# Nanobody substitutions against a Halobacillus sigma-70 region 2 protein

The target was an RNA polymerase sigma-70 region 2 domain-containing protein from Halobacillus, possibly just one domain of it.

Target sequence: MNKDKELLDRISMREKDAFDQLTQKYTFYLHRLISRSIHNPREAETLLTEIFKSIWKTPQHYSREKHVSVGITKACLQLIADTVGNSHEGQKRSPIN

Starting nanobody, numbered sequentially rather than by an antibody scheme: QVQLQESGGGLVQAGGSLRLSCAASGRTFRTYAMGWFRQAPGKEREFVATITIRFGATYYTDSVKGRFTISRDNAKNTVYLQMNSLKPDDTAVYYCAALVSILGDKRRPSGYDYWGQGTQVTVSS

Predicted starting complex, target first:
Amino acid sequence: MNKDKELLDRISMREKDAFDQLTQKYTFYLHRLISRSIHNPREAETLLTEIFKSIWKTPQHYSREKHVSVGITKACLQLIADTVGNSHEGQKRSPIN
Amino acid sequence: QVQLQESGGGLVQAGGSLRLSCAASGRTFRTYAMGWFRQAPGKEREFVATITIRFGATYYTDSVKGRFTISRDNAKNTVYLQMNSLKPDDTAVYYCAALVSILGDKRRPSGYDYWGQGTQVTVSS
């Protein structure tokens, strides 16, 4: 039994209240995670918004994980990486970020 | 419900250039990234390049780095693959693909949700 998976099921049925509950649960955690790498507050807010848009748009992709928090964390880390654009190679980051 | 249409393929001599285009239509707001794969006869479809729609981050397979450039025009819902210094080994059918989820694996065909029909690129020596 997993409360987060119940919320994702309700989100898939387009229940906004379920989305608001999931958002409230994960906002502080995601903000902290993003802020480790993204120091500009506006950029951090943009990434946070993109994650929740992704959850609203495709909740079924987050339900596939054993734990929803793992899926949300993976999406956050992937989005941070996409924003930095493989900076290990010294490549300039996208200005859209 | 995203439709992809490739164009720009053809026959070119080694060392030449081609520019592929992929126009997206339908519910294009659903795409997180768009990219190119290629398949030579008798081989598996392989990753070439991908660009993320909102942030413009680019990813390339090693064999095309420095020669191919992926880009996009958001107003036209179109991505481009500029292919320079073409080699016979680049001969393949090139497929445009669209990926919906941040969680999709950009380097594997299984990560992509929509596909074009492909355009042939043939590089003669």
């Amino acid at each position: 039994m997993n409360k987060d998976k119940e919320l994702l099921d309700r989100i898939s049925m387009r229940e906004k209240d379920a989305f608001d509950q999931l958002t409230q649960k994960y906002t502080f955690y995601l903000h902290r995670l993003i802020s480790r790498s993204i120091h500009n507050p506006r950029e951090a807010e943009t990434l946070l918004t993109e994650i929740f848009k992704s959850i609203w748009k495709t909740p079924q992709h987050y339900s596939r994980e054993k734990h929803v928090s793992v899926g949300i964390t993976k999406a956050c880390l992937q989005l941070i990486a996409d924003t930095v654009g493989n900076s290990h190679e010294g490549q300039k980051r996208s200005p859209i970020n | 419900q995203v439709q992809l249409q490739e164009s720009g393929g053809g026959l070119v001599q080694a060392g030449g250039s081609l520019r592929l285009s992929c126009a997206a239509s339908g519910r294009t707001f659903r795409t997180y990234a768009m990219g190119w794969f290629r398949q030579a006869p008798g081989k598996e479809r392989e990753f070439v390049a991908t660009i993320t729609i909102r942030f413009g981050a680019t990813y390339y397979t090693d064999s095309v780095k420095g020669r191919f450039t992926i880009s996009r025009d958001n107003a036209k819902n179109t991505v481009y693959l500029q292919m320079n210094s073409l080699k016979p080994d680049d001969t393949a059918v090139y497929y445009c693909a669209a990926l919906v989820s941040i969680l999709g694996d950009k380097r594997r065909p299984s990560g992509y949700d929509y596909w074009g029909q492909g355009t042939q690129v043939t590089v003669s020596s």

All structures and effects described here came from computational predictions, and none was measured.

## F55Y/L103F

The predicted effect of F55Y/L103F on binding was severely detrimental. In the parent sequence, Phe55 in CDR2 lay against target Thr46, Leu47, Glu50 and Leu79, while Leu103 in CDR3 met target His61, Tyr62, Lys74 and Ala75. The mutant could not be placed reliably on the target. Both substitutions added bulk, which either site may have lacked room for.

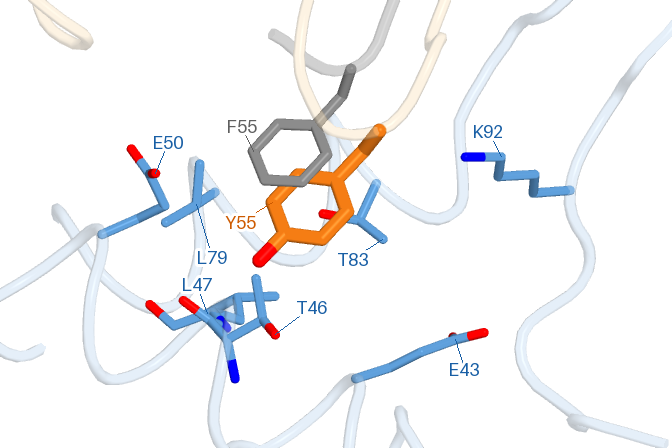
F55Y, with the old side chain gray, the new one orange and target residues blue, including Thr46, Leu47, Glu50 and Leu79. Throughout, dashed lines are the polar contacts of just the one model drawn; the text counts only contacts that most of the models share.

## Y32S/T52V

The modelled interaction suffered badly with Y32S/T52V. Tyr32 in CDR1 had rested on target Leu79 and Asp82 and hydrogen-bonded to the latter, which Thr52 in CDR2 also touched. No dependable binding arrangement emerged. Serine has little of tyrosine's reach and valine lacks threonine's hydroxyl, so either could have made the surroundings less hospitable to the aspartate.

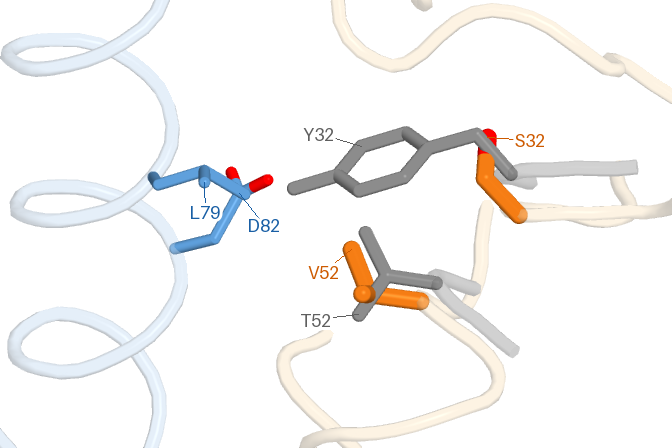
Y32S and T52V beside target Leu79 and Asp82.

## R54S/S101N

The R54S/S101N mutant was expected to bind more strongly than the parent sequence. Arg54 in CDR2 had formed a salt bridge with target Glu50, but sat near the like-charged target Lys53. Ser54 hydrogen-bonded to Glu50 without that repulsion. In CDR3, Asn101 kept contact with target His61 but lost the hydrogen bond Ser101 had made.

The nanobody shifted, separating its Thr52, Phe55 and Ile102 from target Asp82, Leu79 and Ser54, respectively. Relief of repulsion may have outweighed these losses, though neither substitution was tested alone. Both were carried forward.

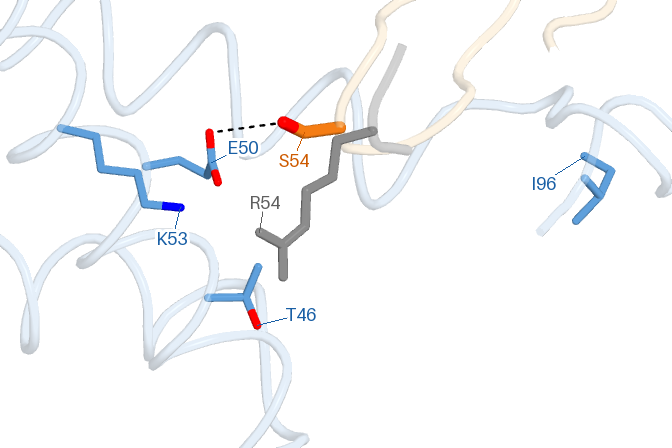
R54S with target Thr46, Glu50 and Lys53.

## F29E/R30D

With F29E/R30D, predicted binding came out stronger than for the parent sequence. In CDR1, Phe29 had leaned on target Lys57 and hydrogen-bonded to it through the backbone, while Arg30 only grazed it. Glu29 merely brushed target Lys53 and Lys57, but Asp30 settled against Lys57 in a salt bridge.

A more acidic loop plausibly suited this basic patch. The nanobody also moved, bringing Phe55 onto target Thr83 and Tyr59 onto target Ser87. This mutant became the parent sequence.

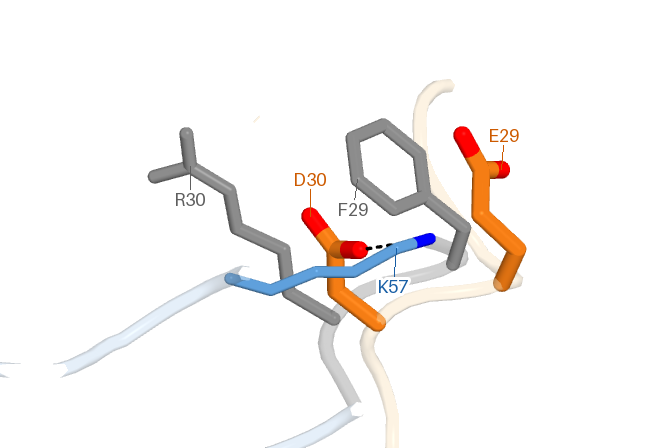
F29E and R30D next to target Lys57.

## Y32L/S54D

Y32L/S54D had a strongly unfavorable effect on computed binding, and the mutant's position on the target was uncertain. Leucine could not reproduce the hydrogen bond from Tyr32 to target Asp82. Aspartate put a negative charge where the nanobody's Ser54 had touched and hydrogen-bonded to target Glu50, probably inviting repulsion. Either might have caused the decline.

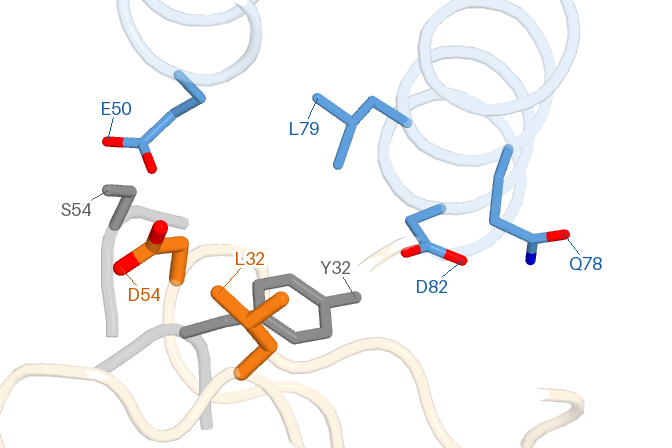
S54D and Y32L with target Glu50, Gln78, Leu79 and Asp82.

## A57K/G104A

The predicted interaction benefited from A57K/G104A. The nanobody's Ala57, in CDR2, had simply touched target Asp82. Lysine kept that contact and added a hydrogen bond to the backbone of target Val84, which its long, amine-tipped side chain was suited to reach. Position 104 in CDR3 made no consistent target contact as glycine or alanine, though alanine might have stiffened the loop.

A shift in placement cost nanobody Ser54 its packing against target Glu50, and Tyr59 its contact with target Ser87. The new hydrogen bond offered the most visible explanation, but was not isolated. Both substitutions were kept.

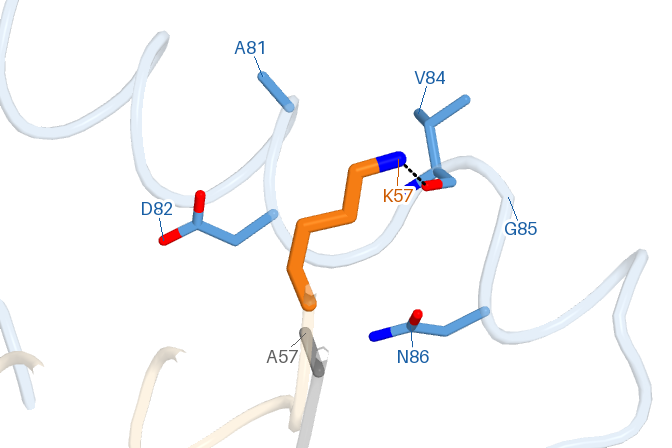
A57K near target Asp82, Val84 and Gly85.

## Y32D/K57S

The Y32D/K57S mutant was expected to bind far more weakly than the parent sequence, and yielded no trustworthy complex. Asp32 replaced a hydrogen-bond partner of target Asp82 with a like charge. Ser57 was probably too short to reach the target Val84 backbone, but alanine had served there earlier, making position 32 the likelier culprit.

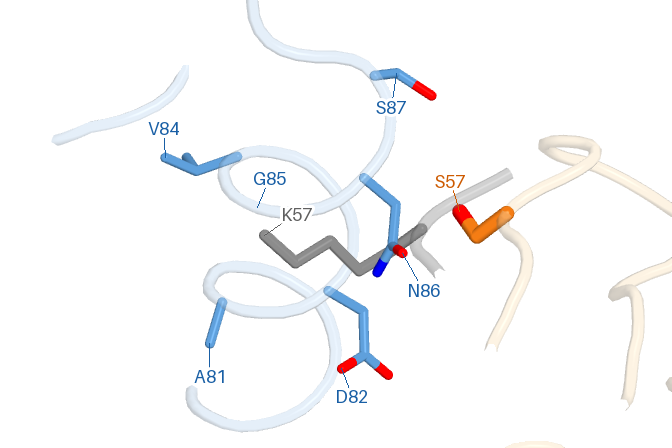
K57S with target Asp82, Val84 and neighboring residues.

## N101Q/I102L

With N101Q/I102L, modelled binding came out much weaker. Gln101 still touched target His61. Ile102 in CDR3 had sat against target Ala75, Gln78 and Leu79, and leucine lost the Gln78 contact, suggesting that the position of the side-chain branch mattered.

Elsewhere, the nanobody's Glu29 lost a backbone hydrogen bond to target Lys53, and Phe55 left target Asp82. Yet its Lys106 gained a salt bridge to Asp82, and its Arg27 moved away from the like-charged target Lys57. These mixed changes did not fully explain so large a drop.

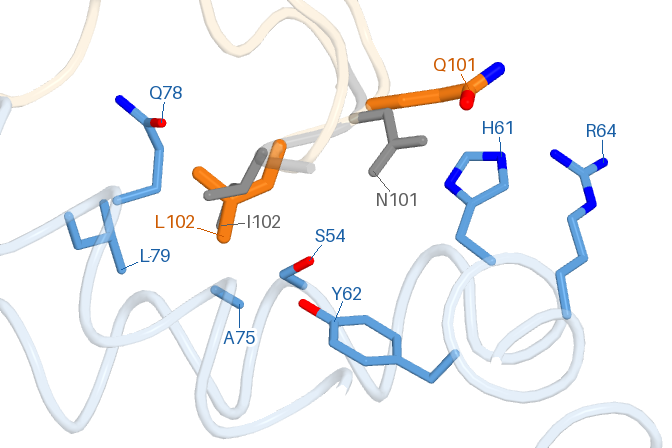
I102L and N101Q among target His61, Ala75, Gln78 and Leu79.

## T52P/V100P

The computed effect of T52P/V100P on binding was highly detrimental. Pro52 lost threonine's contact with target Asp82, while Pro100 in CDR3, like valine, only skimmed target Thr58 and His61. Proline restricts the backbone and may have reshaped either loop.

The nanobody repositioned, with Phe55 meeting target Glu50, Tyr60 meeting target Gly90, and its Lys57 forming a backbone-to-backbone hydrogen bond with Asp82. Its Arg27 also drew away from target Lys57. These changes apparently could not offset the loss of Tyr32's packing against Asp82 and Glu29's hydrogen bond to target Lys53.

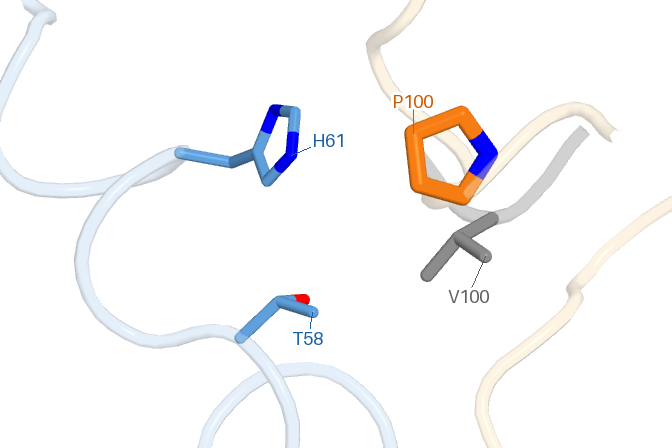
V100P beside target Thr58 and His61.

## Y32M/L103I

The predicted interaction suffered greatly with Y32M/L103I, which left the docking unresolved. Methionine was hydrophobic enough for target Leu79 but had no hydroxyl for target Asp82. Leu103 had nestled among target Tyr62, Glu65, Gly71, Lys74 and Ala75, where isoleucine, branching closer to the backbone, may have fitted poorly.

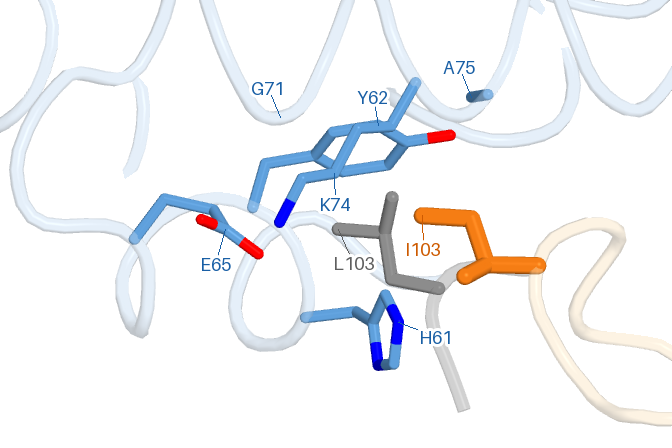
L103I among target Tyr62, Glu65, Gly71, Lys74 and Ala75.

## Y32F/I102V

The Y32F/I102V mutant was predicted to bind much less well than the parent sequence. Both substitutions were conservative, yet no reliable complex formed in the model. Phenylalanine kept the ring but removed the hydroxyl available to target Asp82. Valine kept isoleucine's branching but offered less surface to target Ala75, Gln78 and Leu79. At least one of these small features seemed to matter.

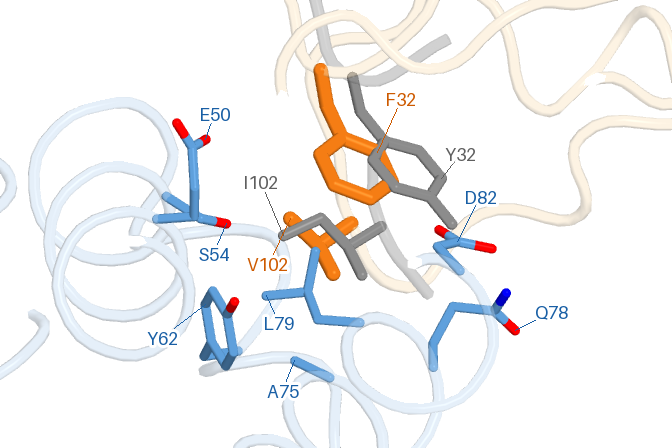
I102V and Y32F with target Ala75, Gln78, Leu79 and Asp82.

## Y32L/K57N

With Y32L/K57N, computed binding fell far below that of the parent sequence, and the placement was unreliable. Leucine again removed Tyr32's hydrogen bond to target Asp82, while asparagine lacked lysine's charge and reach toward target Val84. Y32L had now fared badly with different partners, casting suspicion on it without clearing K57N.

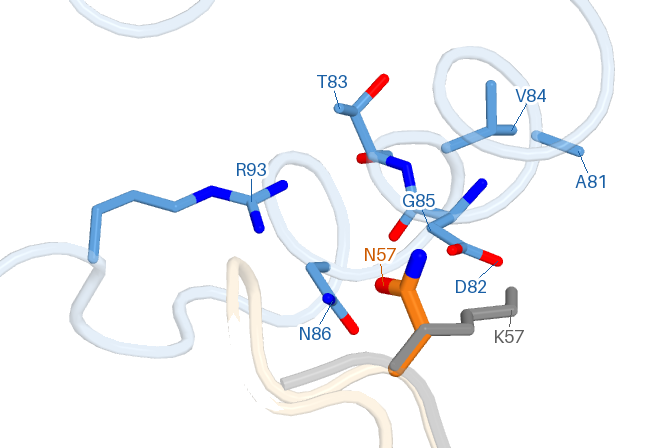
K57N laid onto the parent's pose, near target Asp82 and Val84.

## F55L/I102Y

The modelled effect of F55L/I102Y was sharply unfavorable, with no credible docking. In the parent sequence, Phe55 spanned target Glu43, Thr46, Leu47, Asp82 and Thr83, and made a backbone hydrogen bond to target Asn86. Leucine probably covered that broad patch less well, while Tyr102 may have crowded target Ala75, Gln78 and Leu79.

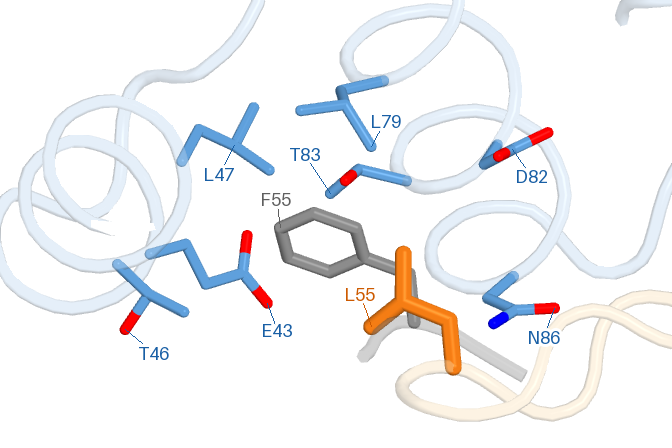
F55L with target Glu43, Thr46, Leu47, Asp82, Thr83 and Asn86.

## Y32I/F55N

The computed interaction deteriorated greatly with Y32I/F55N, and the model found no convincing arrangement. Both positions lost aromatic rings that had touched target Asp82. Isoleucine could not hydrogen-bond to that residue, and the small, polar asparagine was presumably a poor match for target Leu47 and its neighbors.

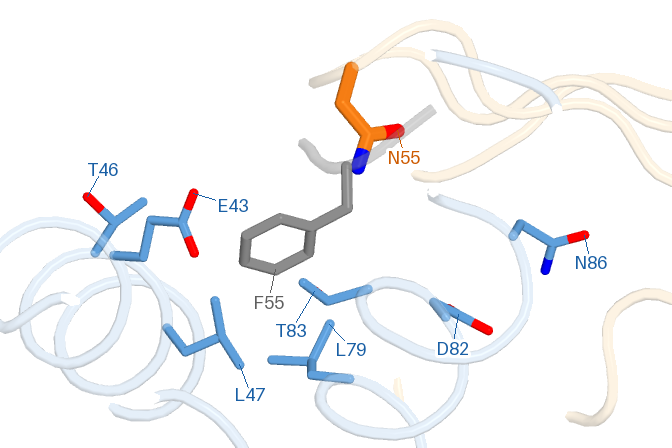
F55N beside target Thr46, Leu47, Asp82 and Thr83.

## N101R/L103I

The N101R/L103I mutant was expected to bind far more weakly than the parent sequence, and its placement remained doubtful. Arginine put a long, charged side chain where Asn101 had touched target His61. Together with the glutamine result, this hinted at a preference for short residues. However, L103I, facing target Tyr62 and Ala75, had also appeared in a poor mutant and could have been responsible.

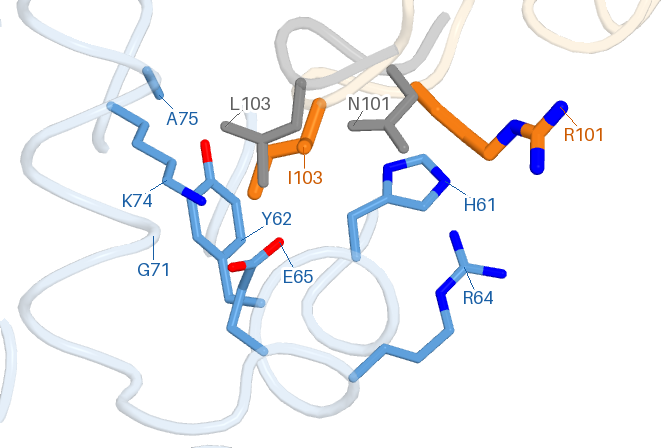
L103I and N101R laid onto the parent's pose, with target His61, Tyr62, Lys74 and Ala75.

## Y32F/K57R

With Y32F/K57R, predicted binding came out much weaker, without a dependable complex. Arginine preserved the positive charge near target Asp82 and Val84, although its broader tip might have fitted differently. Phenylalanine again removed Tyr32's hydroxyl. Every mutant that replaced Tyr32 fared badly, consistent with a need for its hydrogen bond to Asp82, though each carried a second substitution.

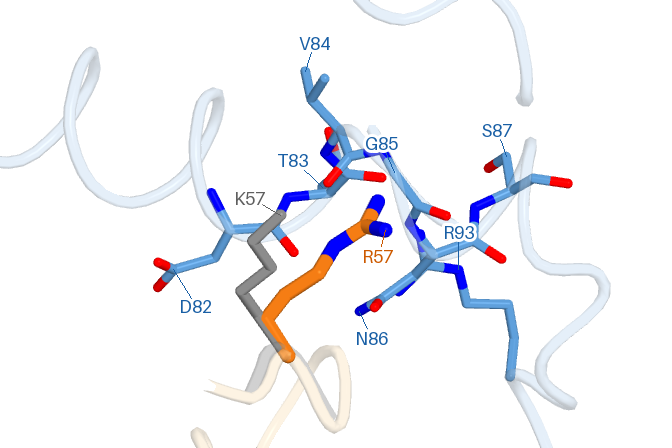
K57R laid onto the parent's pose, near target Asp82, Val84 and Asn86.

## The resulting nanobody

The best design combined F29E/R30D/R54S/A57K/S101N/G104A. Its interface was confidently modelled, and its predicted binding was far better than that of the starting nanobody.

Final sequence: QVQLQESGGGLVQAGGSLRLSCAASGRTEDTYAMGWFRQAPGKEREFVATITISFGKTYYTDSVKGRFTISRDNAKNTVYLQMNSLKPDDTAVYYCAALVNILADKRRPSGYDYWGQGTQVTVSS

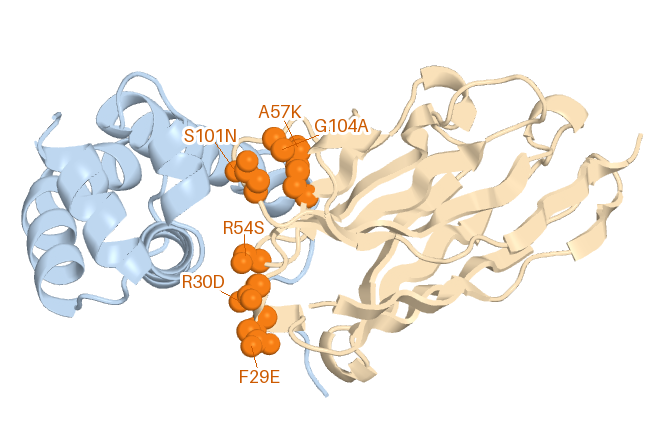
The final complex, with the target pale blue, the nanobody pale orange and the side chains that differ from the start as orange spheres.

## What the predictions favored

Target Asp82 was the center of the modelled interface. The nanobody's Tyr32 and Tyr59 hydrogen-bonded to it, while its Thr52, Phe55 and Lys57 lay against it. Tyr59 and Lys106 also hydrogen-bonded to target Gln78. The predictions most consistently favored keeping tyrosine at position 32, which offered a ring for target Leu79 and a hydroxyl for Asp82.

Hydrophobic contacts appeared to need particular shapes: phenylalanine at 55 against target Thr46 and Leu47, isoleucine at 102 against target Ala75 and Leu79, and leucine at 103 between target Tyr62 and Lys74.

The improvements came around this core. The predictions favored acidic residues at 29 and 30 facing target Lys53 and Lys57, a small neutral hydrogen-bond donor at 54 for target Glu50, lysine at 57 reaching the target Val84 backbone, and a short polar residue at 101 beside target His61.

They argued against like charges near target Glu50, Lys53 or Asp82, prolines at 52 and 100, and even conservative changes to the core. Because substitutions always came in pairs, each single-position preference remained an inference.